The target is the plasmid stabilization system protein from Methanomicrobiales, possibly one domain of it, and the binder is a nanobody; residues are numbered sequentially along each chain.

Target: MRIEIERAVCEYVLGLPLKSRRIILRHLRTLEALGSLTGASGIERLGGDIYRMHVSRTYTIIFRICPDQSRIRVVEILPIDLAHKRYFRYR
Starting nanobody: QVQLQESGGGLVQPGGSLRLSCAASGDIRRLVVMGWYRQSPGKQRELVATINDEDFKFHVYSVKGRFTISRENAKNAWYLQMNSLKPEDTGVYYCHAENEDEENSWGQGTQVTVSS

Computed backbone of the complex, before any changes:
């Protein structure tokens, strides 16, 4: 899948410690390598075309997928403890 | 410590192309992030594209499909190929690098002007 990342999200990631950045980018590469979200471990639908992927126990990646699953837009990356408060906004 | 030098800016008509180059020299520790930022008059410097030491590339949405970041592994150099240029792309373009000790370096900037 092709990944698009919003500027604010990329700037957030670039502001993180190097170790955190490498872990997040590794997970983005795993997401990019997927042919389909069906049966993909660690990915859950929040509602509509919005999904989330946990990065270990530290971060959550929130993304949209186009209907044919050819493209993904990463809309937010945030610490897991904040993510639970955010989920209701993605309806 | 690390010195960055941009080249390849200039004046171009809308729809044209330019290729920016950045070369790193001086006290070079291993670079882990290499990027391009731009600054339009009266605005703050904003991210355009990055590439890391594992070749993970990111382009901001406004330039996706038109600009491509790349790097030359052996030379501590990276590039921004800019196609289908628009007047909105006008600004000073800065190369940026971060080394393995999380120290950031900036170039002095190269002007890109897109006008009829």
């Amino acid at each position: 899948m092709r990944i698009e990342i919003e500027r604010a999200v990329c700037e957030y990631v670039l502001g993180l410690p190097l170790k955190s950045r490498r872990i997040i980018l590794r997970h983005l590469r795993t997401l990019e390598a997927l042919g389909s979200l069906t049966g993909a471990s660690g990915i859950e639908r929040l509602g509509g075309d919005i999904y989330r992927m946990h990065v270990s126990r530290t971060y959550t990646i929130i993304f949209r997928i186009c209907p044919d699953q050819s493209r993904i837009r990463v809309v937010e990356i945030l610490p897991i403890d904040l993510a639970h408060k955010r989920y209701f906004r993605y309806r | 410590q690390v010195q960055l030098q941009e080249s390849g800016g200039g004046l171009v008509q809308p729809g044209g192309s330019l290729r920016l180059s950045c070369a790193a020299s001086g006290d070079i520790r291993r670079l882990v992030v290499m990027g391009w930022y731009r600054q339009s008059p009266g605005k703050q410097r904003e991210l355009v594209a990055t590439i890391n030491d594992e070749d993970f590339k990111f382009h901001v949405y406004s330039v996706k499909g038109r600009f491509t970041i790349s790097r030359e592994n052996a030379k501590n150099a990276w590039y921004l190929q800019m196609n289908s240029l628009k007047p909105e792309d006008t600004g000073v373009y800065y190369c940026h690098a971060e080394n393995e000790d999380e120290e950031n370096s900036w170039g002095q900037g190269t002007q890109v002007t897109v006008s009829s």

The structures and binding effects described here are all computed, and however plausible they look, none has been measured.

The first variant makes a single swap in CDR3, Glu98→His, and is predicted to diminish binding. In the starting design, the binder's Glu98 forms a salt bridge with the target's Arg21. The model does not place His98 with confidence. A likely reason is that histidine lacks the negative charge that suits an arginine. The starting design stays the best design so far.

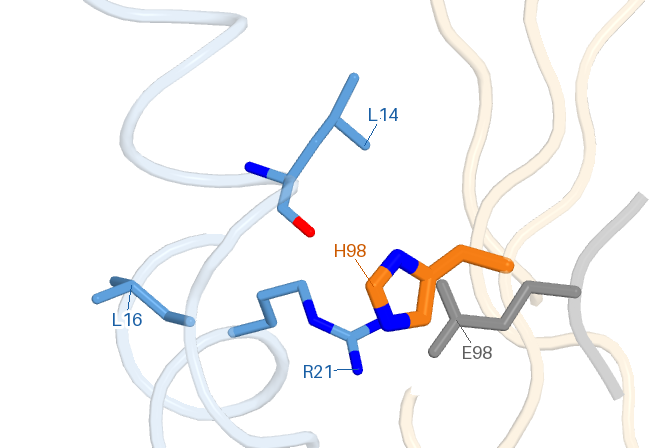
Glu98→His near target residues Leu14, Leu16 and Arg21, with the old side chain in gray, the new one in orange and the target's residues in blue. In every panel, a dashed line is a polar contact in that particular model; only those that persist from model to model count as bonds in the text.

The next variant combines Phe56→Tyr in CDR2 with Asn104→His in CDR3, and is predicted to boost binding. Phe56 packs against the target's Leu25, Leu28 and Arg29; Tyr56 keeps all three contacts and adds Glu32. Residue 104 has no steady contact with the target before or after. The visible change is therefore at 56, where tyrosine keeps the aromatic ring and adds a polar hydroxyl, but the two swaps are not separated. Both are carried forward.

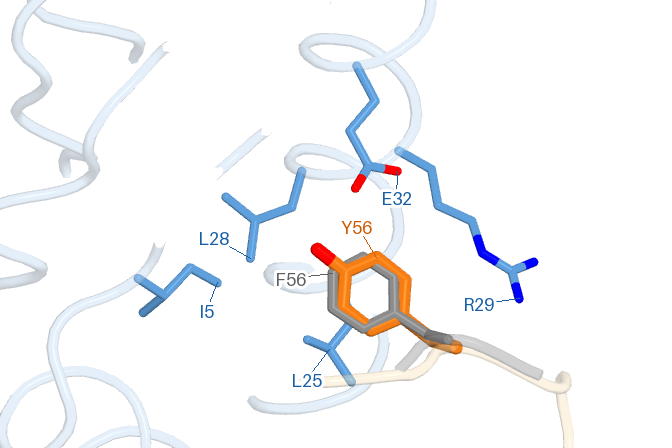
Phe56→Tyr beside target residues Ile5, Leu25, Leu28, Arg29 and Glu32.

Tyr56→Trp, again in CDR2, is predicted to leave binding about unchanged. Trp56 still packs on the target's Leu25, Leu28 and Arg29 but loses the contact with Glu32. Its large aromatic surface probably makes up for that loss. Tyr56 stays in the best design so far.

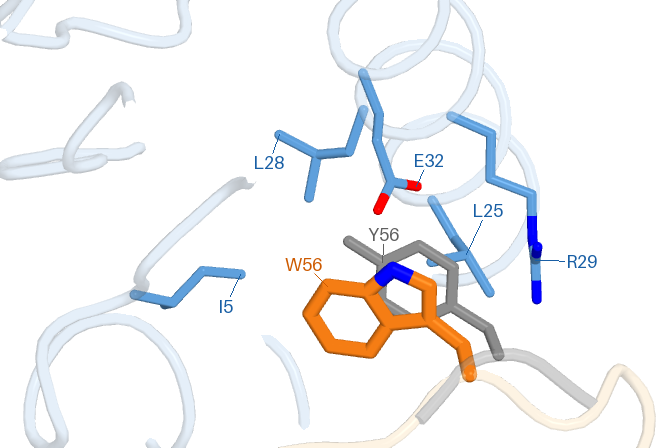
Tyr56→Trp beside target residues Ile5, Leu25, Leu28, Arg29 and Glu32.

A double variant in CDR2, Asp53→Tyr with Tyr56→Gly, is predicted to diminish binding. Asp53 holds a salt bridge with the target's Arg22, while Tyr56 covers Leu25, Leu28, Arg29 and Glu32. Neither replacement is placed with confidence. The pair removes a negative charge and an aromatic side chain together, so the effect can't be assigned to either swap. The best design so far is unchanged.

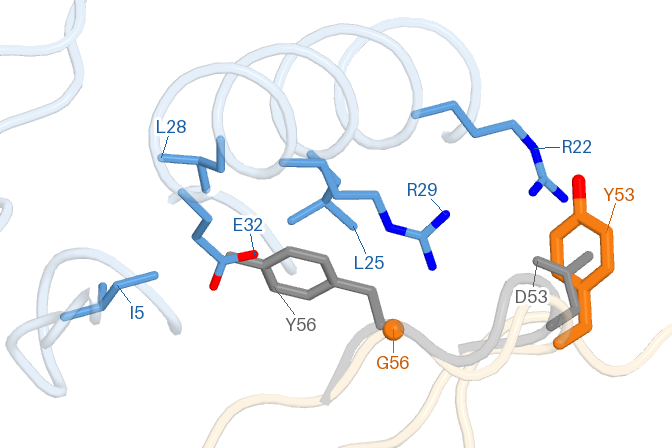
Asp53→Tyr and Tyr56→Gly, laid onto the earlier design's pose, with target residues Ile5, Arg22, Leu25, Leu28, Arg29 and Glu32.

Asp53→Phe, a single swap at the same CDR2 position, is predicted to diminish binding. The nanobody settles in a different pose, with Phe53 against the target's Lys19, Ser20, Ile23 and Thr58 instead of paired with Arg22. Phenylalanine has no charge to offer that arginine, which may be why the original arrangement is not kept. Asp53 remains.

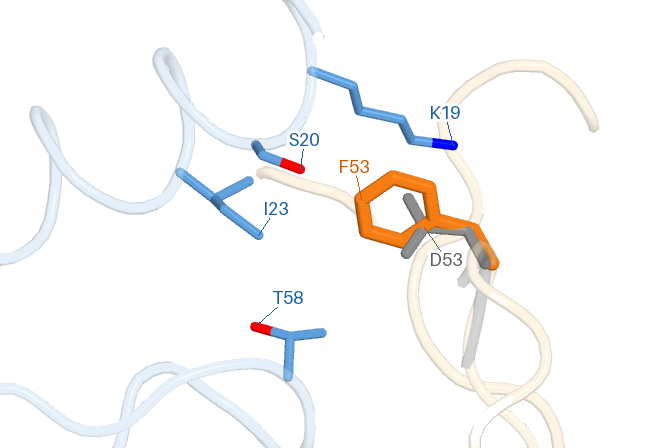
Asp53→Phe near target residues Lys19, Ser20, Ile23 and Thr58, with the old binder laid onto the new pose.

Glu98→Asp, in CDR3, is predicted to diminish binding strongly. The negative charge is kept, yet the model finds no dependable position for Asp98 in place of the salt bridge between Glu98 and the target's Arg21. Aspartate is shorter, so it may not reach the arginine well. Together with the histidine variant, this suggests that both charge and length matter here. Glu98 stays.

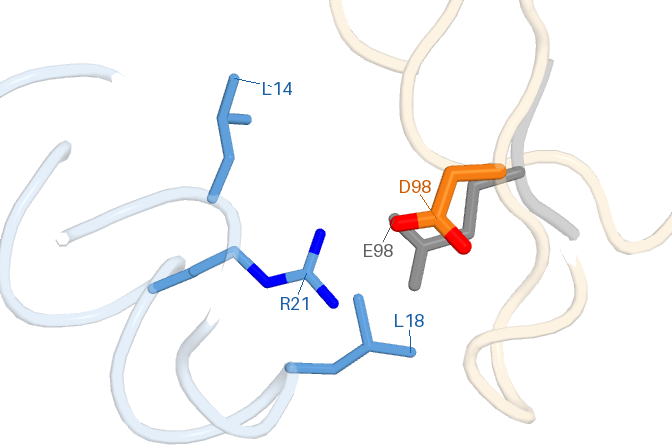
Glu98→Asp, laid onto the earlier design's pose, with target residues Leu14, Leu18 and Arg21.

Phe58→Asn, near the end of CDR2, is predicted to diminish binding strongly. Phe58 packs against the target's Ile5 and Cys10, while Asn58 has no confident placement. A small polar side chain is probably a poor substitute for a hydrophobic one at this spot. The best design so far keeps Phe58.

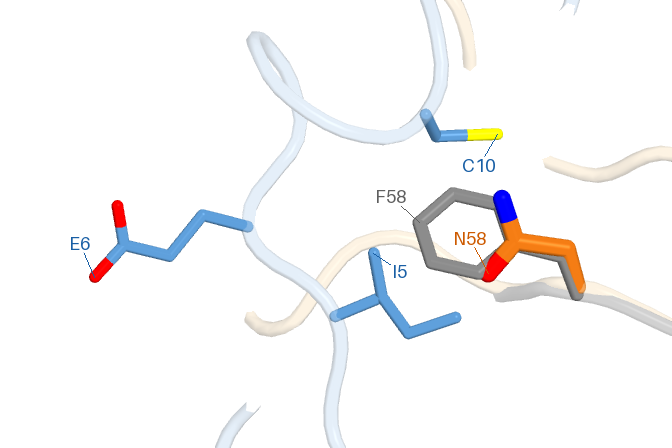
Phe58→Asn, laid onto the earlier design's pose, with target residues Ile5, Glu6 and Cys10.

Asp55→Glu, in CDR2, is predicted to make little difference to binding. Asp55 has only a slight contact with the target's Arg29; Glu55 gains a hydrogen bond to that arginine through its own backbone. Both side chains are acidic, so the swap changes length but not charge, which may explain the small effect. Asp55 is retained.

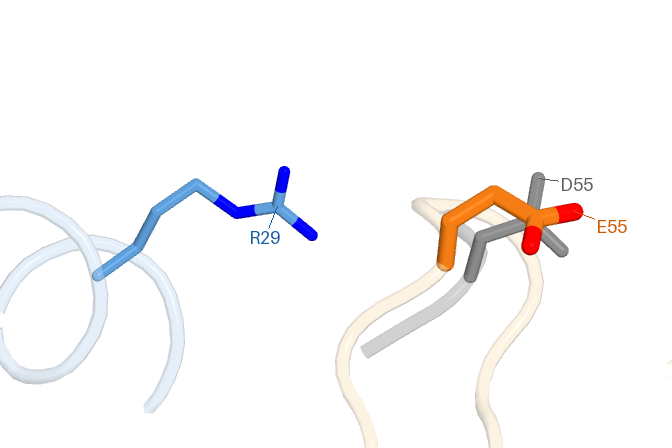
Asp55→Glu beside target residue Arg29.

The variant with Tyr56→Gly and Phe58→Gly, both in CDR2, is predicted to diminish binding strongly. It removes the side chains that cover the target's Leu25, Leu28, Arg29 and Glu32 from position 56, and Ile5 and Cys10 from position 58. Neither glycine is confidently placed. Glycine has no side chain to replace that packing, though the share owed to each swap is unknown. Neither is carried forward.

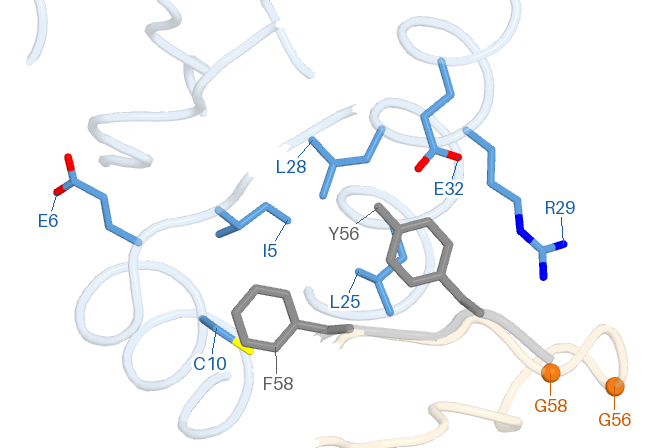
Tyr56→Gly and Phe58→Gly, laid onto the earlier design's pose, with target residues Ile5, Glu6, Cys10, Leu25, Leu28, Arg29 and Glu32.

Asp53→Tyr, now tested alone in CDR2, is predicted to diminish binding strongly. The salt bridge from Asp53 to the target's Arg22 gives way to a tyrosine without a confident placement. Losing the negative charge is again the likely problem. This swap is harmful in the predictions even without Tyr56→Gly, so the earlier double variant needs no contribution from the glycine to explain its drop. Asp53 stays.

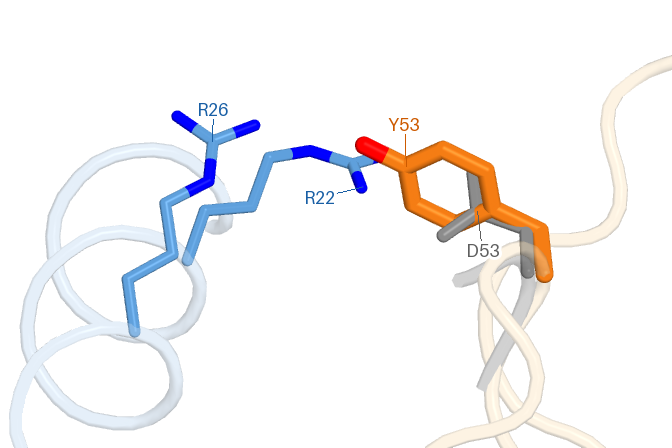
Asp53→Tyr, laid onto the earlier design's pose, with target residues Arg22 and Arg26.

Glu54→Asp in CDR2 and Asn99→Leu in CDR3 come together in the next variant, which is predicted to diminish binding. Glu54 forms salt bridges with the target's Arg22 and Arg26, and its backbone hydrogen-bonds to Arg29; Asn99 only grazes Leu18. Neither new residue is placed with confidence. The shorter aspartate may serve the two arginines less well, but the swaps are not tested apart. Both original residues remain.

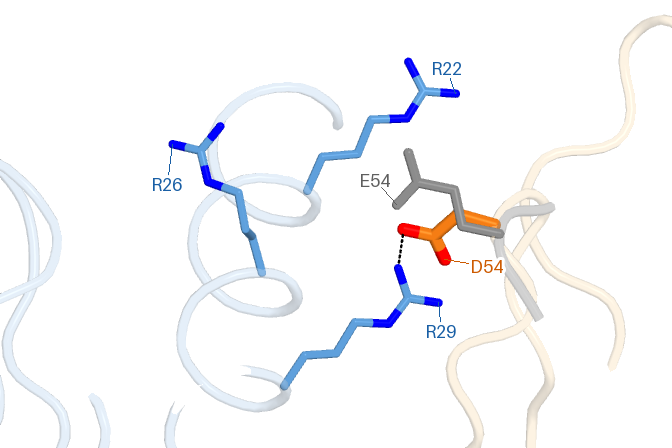
Glu54→Asp beside target residues Arg22, Arg26 and Arg29.

Val33→Leu, in CDR1, is predicted to boost binding. Val33 makes only slight contact with the target's Leu14 and Arg21, whereas Leu33 packs properly against Leu14. The binder's Phe58 also gains packing on Leu14. The larger hydrophobic side chain probably suits this leucine better. Leu33 joins Tyr56 and His104 in the best design so far.

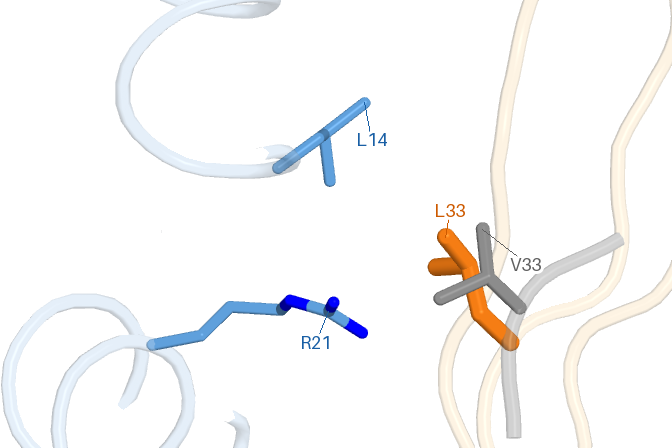
Val33→Leu beside target residues Leu14 and Arg21.

Asp53→Leu, in CDR2, is predicted to diminish binding strongly. As with tyrosine, the salt bridge to the target's Arg22 is replaced by a side chain the model can't place confidently. Leucine is smaller than the aromatic residues tried here but equally uncharged, which points to the missing charge rather than to bulk. Asp53 is kept.

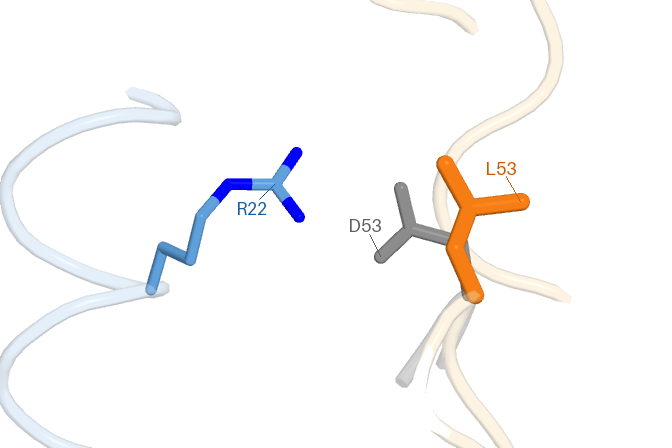
Asp53→Leu, laid onto the earlier design's pose, with target residue Arg22.

Phe58→Leu, in CDR2, is predicted to boost binding strongly. In the best design so far, Phe58 packs on the target's Ile5, Cys10, Leu14, Leu25 and Leu28; Leu58 keeps only Cys10 and Leu14. Nearby, however, the binder's Leu47 gains packing on Cys10 and a backbone hydrogen bond to Glu11, and Val60 also packs on Cys10. The smaller hydrophobic side chain may let these neighbors fit more closely. Leu58 is carried forward.

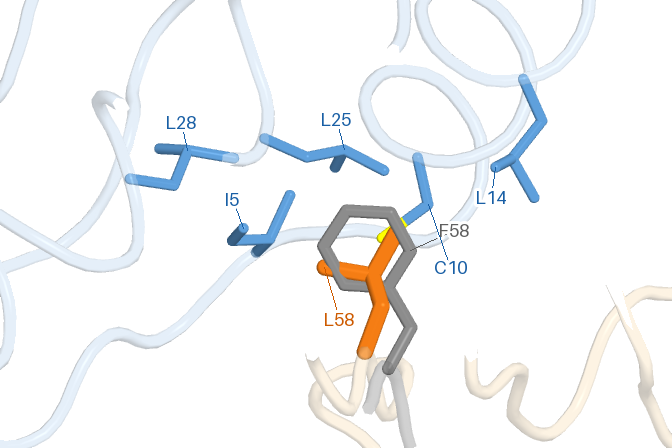
Phe58→Leu beside target residues Ile5, Cys10, Leu14, Leu25 and Leu28.

Leu33→Ala, in CDR1, is predicted to leave binding about the same. Leu33's packing on the target's Leu14 shrinks to a slight contact between Ala33 and Arg21. The binder's Thr50 picks up Leu14, but Glu54 loses packing on Arg22, Leu58 loses Leu14 and Val60 loses Cys10. These contacts do not readily explain an unchanged prediction. Leu33 stays.

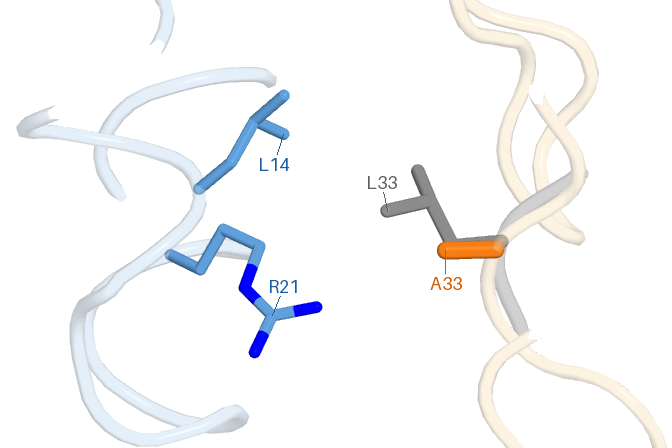
Leu33→Ala beside target residues Leu14 and Arg21.

The variant pairing Leu33→Asp in CDR1 with Asp53→Trp in CDR2 is predicted to diminish binding strongly. Asp33 gains a salt bridge with the target's Arg21 but gives up the packing on Leu14. Trp53 finds no steady contact in place of the salt bridge to Arg22, and Glu54 no longer packs on that arginine. The loss of charge at 53 fits the other variants there, though the pair doesn't isolate it. Neither swap is kept.

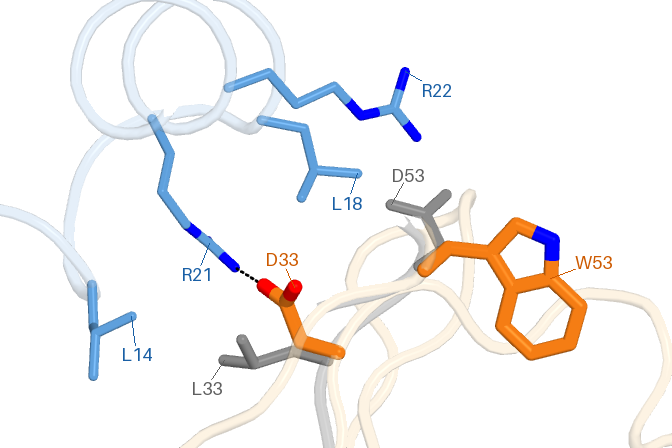
Leu33→Asp and Asp53→Trp beside target residues Leu14, Leu18, Arg21 and Arg22.

Tyr56→Trp returns in CDR2, now alongside Leu33 and Leu58, and is predicted to diminish binding. Trp56 still packs on the target's Leu25, Leu28 and Arg29, and it hydrogen-bonds to Glu32. Elsewhere, the binder's Lys64 loses its salt bridge with Glu32, and Glu54 loses packing on Arg22. Those losses may outweigh what tryptophan offers, a cost not seen when the same swap was tried in the earlier background. Tyr56 remains.

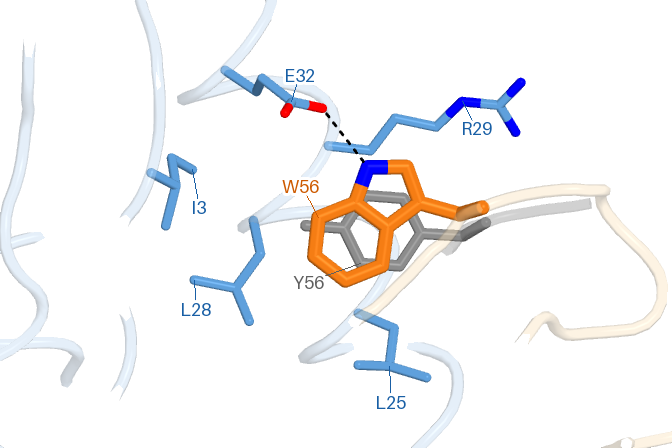
Tyr56→Trp beside target residues Ile3, Leu25, Leu28, Arg29 and Glu32.

Glu102→Tyr, in CDR3, is predicted to have little effect on binding. Both side chains hydrogen-bond to the backbone of the target's Leu18, and Tyr102 also packs on Pro17 and Leu18. Meanwhile, the binder's Leu47 loses its backbone hydrogen bond to Glu11. The gain and the loss may roughly cancel. Glu102 is kept.

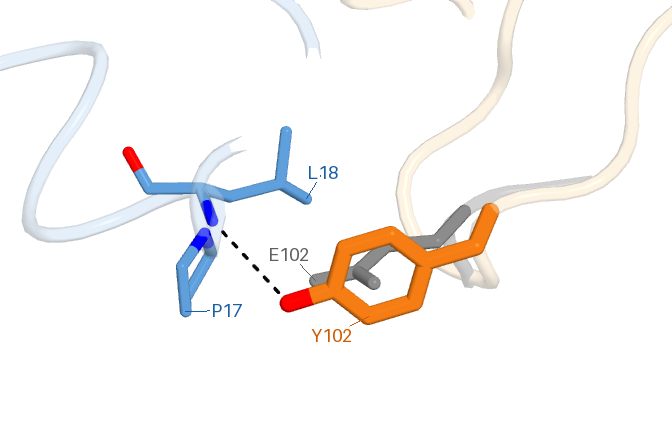
Glu102→Tyr beside target residues Pro17 and Leu18.

The overall best is therefore the design carrying Val33→Leu, Phe56→Tyr, Phe58→Leu and Asn104→His, which is predicted to bind far better than the starting nanobody.

Final nanobody: QVQLQESGGGLVQPGGSLRLSCAASGDIRRLVLMGWYRQSPGKQRELVATINDEDYKLHVYSVKGRFTISRENAKNAWYLQMNSLKPEDTGVYYCHAENEDEEHSWGQGTQVTVSS

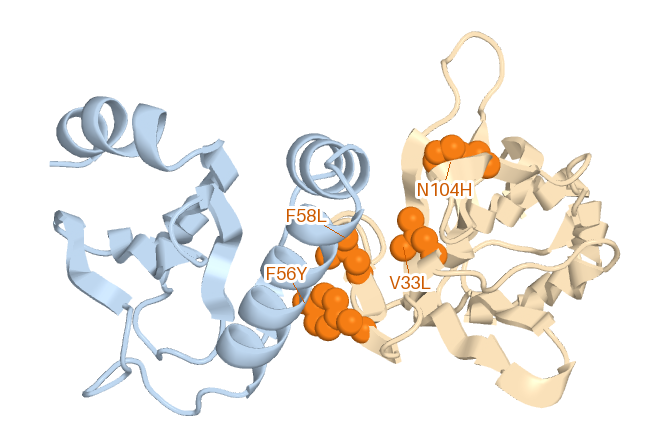
The whole final complex, with the target in pale blue, the binder in pale orange and the side chains that differ from the start as orange spheres.

For this target, the predictions favor a binder that joins a hydrophobic center to well-placed acidic side chains. The target offers leucines and Cys10 among several arginines. Position 58 needs a hydrophobic side chain, with leucine favored over phenylalanine and asparagine strongly disfavored. Position 56 suits an aromatic residue: tyrosine is the safer choice, since tryptophan is neutral in one background and worse in another. At 33, leucine improves on valine while Phe58 is present, but alanine does as well as leucine once Leu58 is in place, so the need there is loose.

The charged positions look stricter. Position 53 calls for aspartate opposite Arg22; every uncharged replacement is predicted to weaken binding, alone or in a pair. Position 98 calls for glutamate opposite Arg21, as neither histidine nor the shorter aspartate will do. Glutamate at 54 faces Arg22 and Arg26 and seems worth keeping, although its only test came with a second swap. Positions 55 and 102 tolerate the changes tried, and any benefit from His104 remains unproven. What the predictions advise against is removing the acids at 53 and 98, or putting a small polar residue at 58.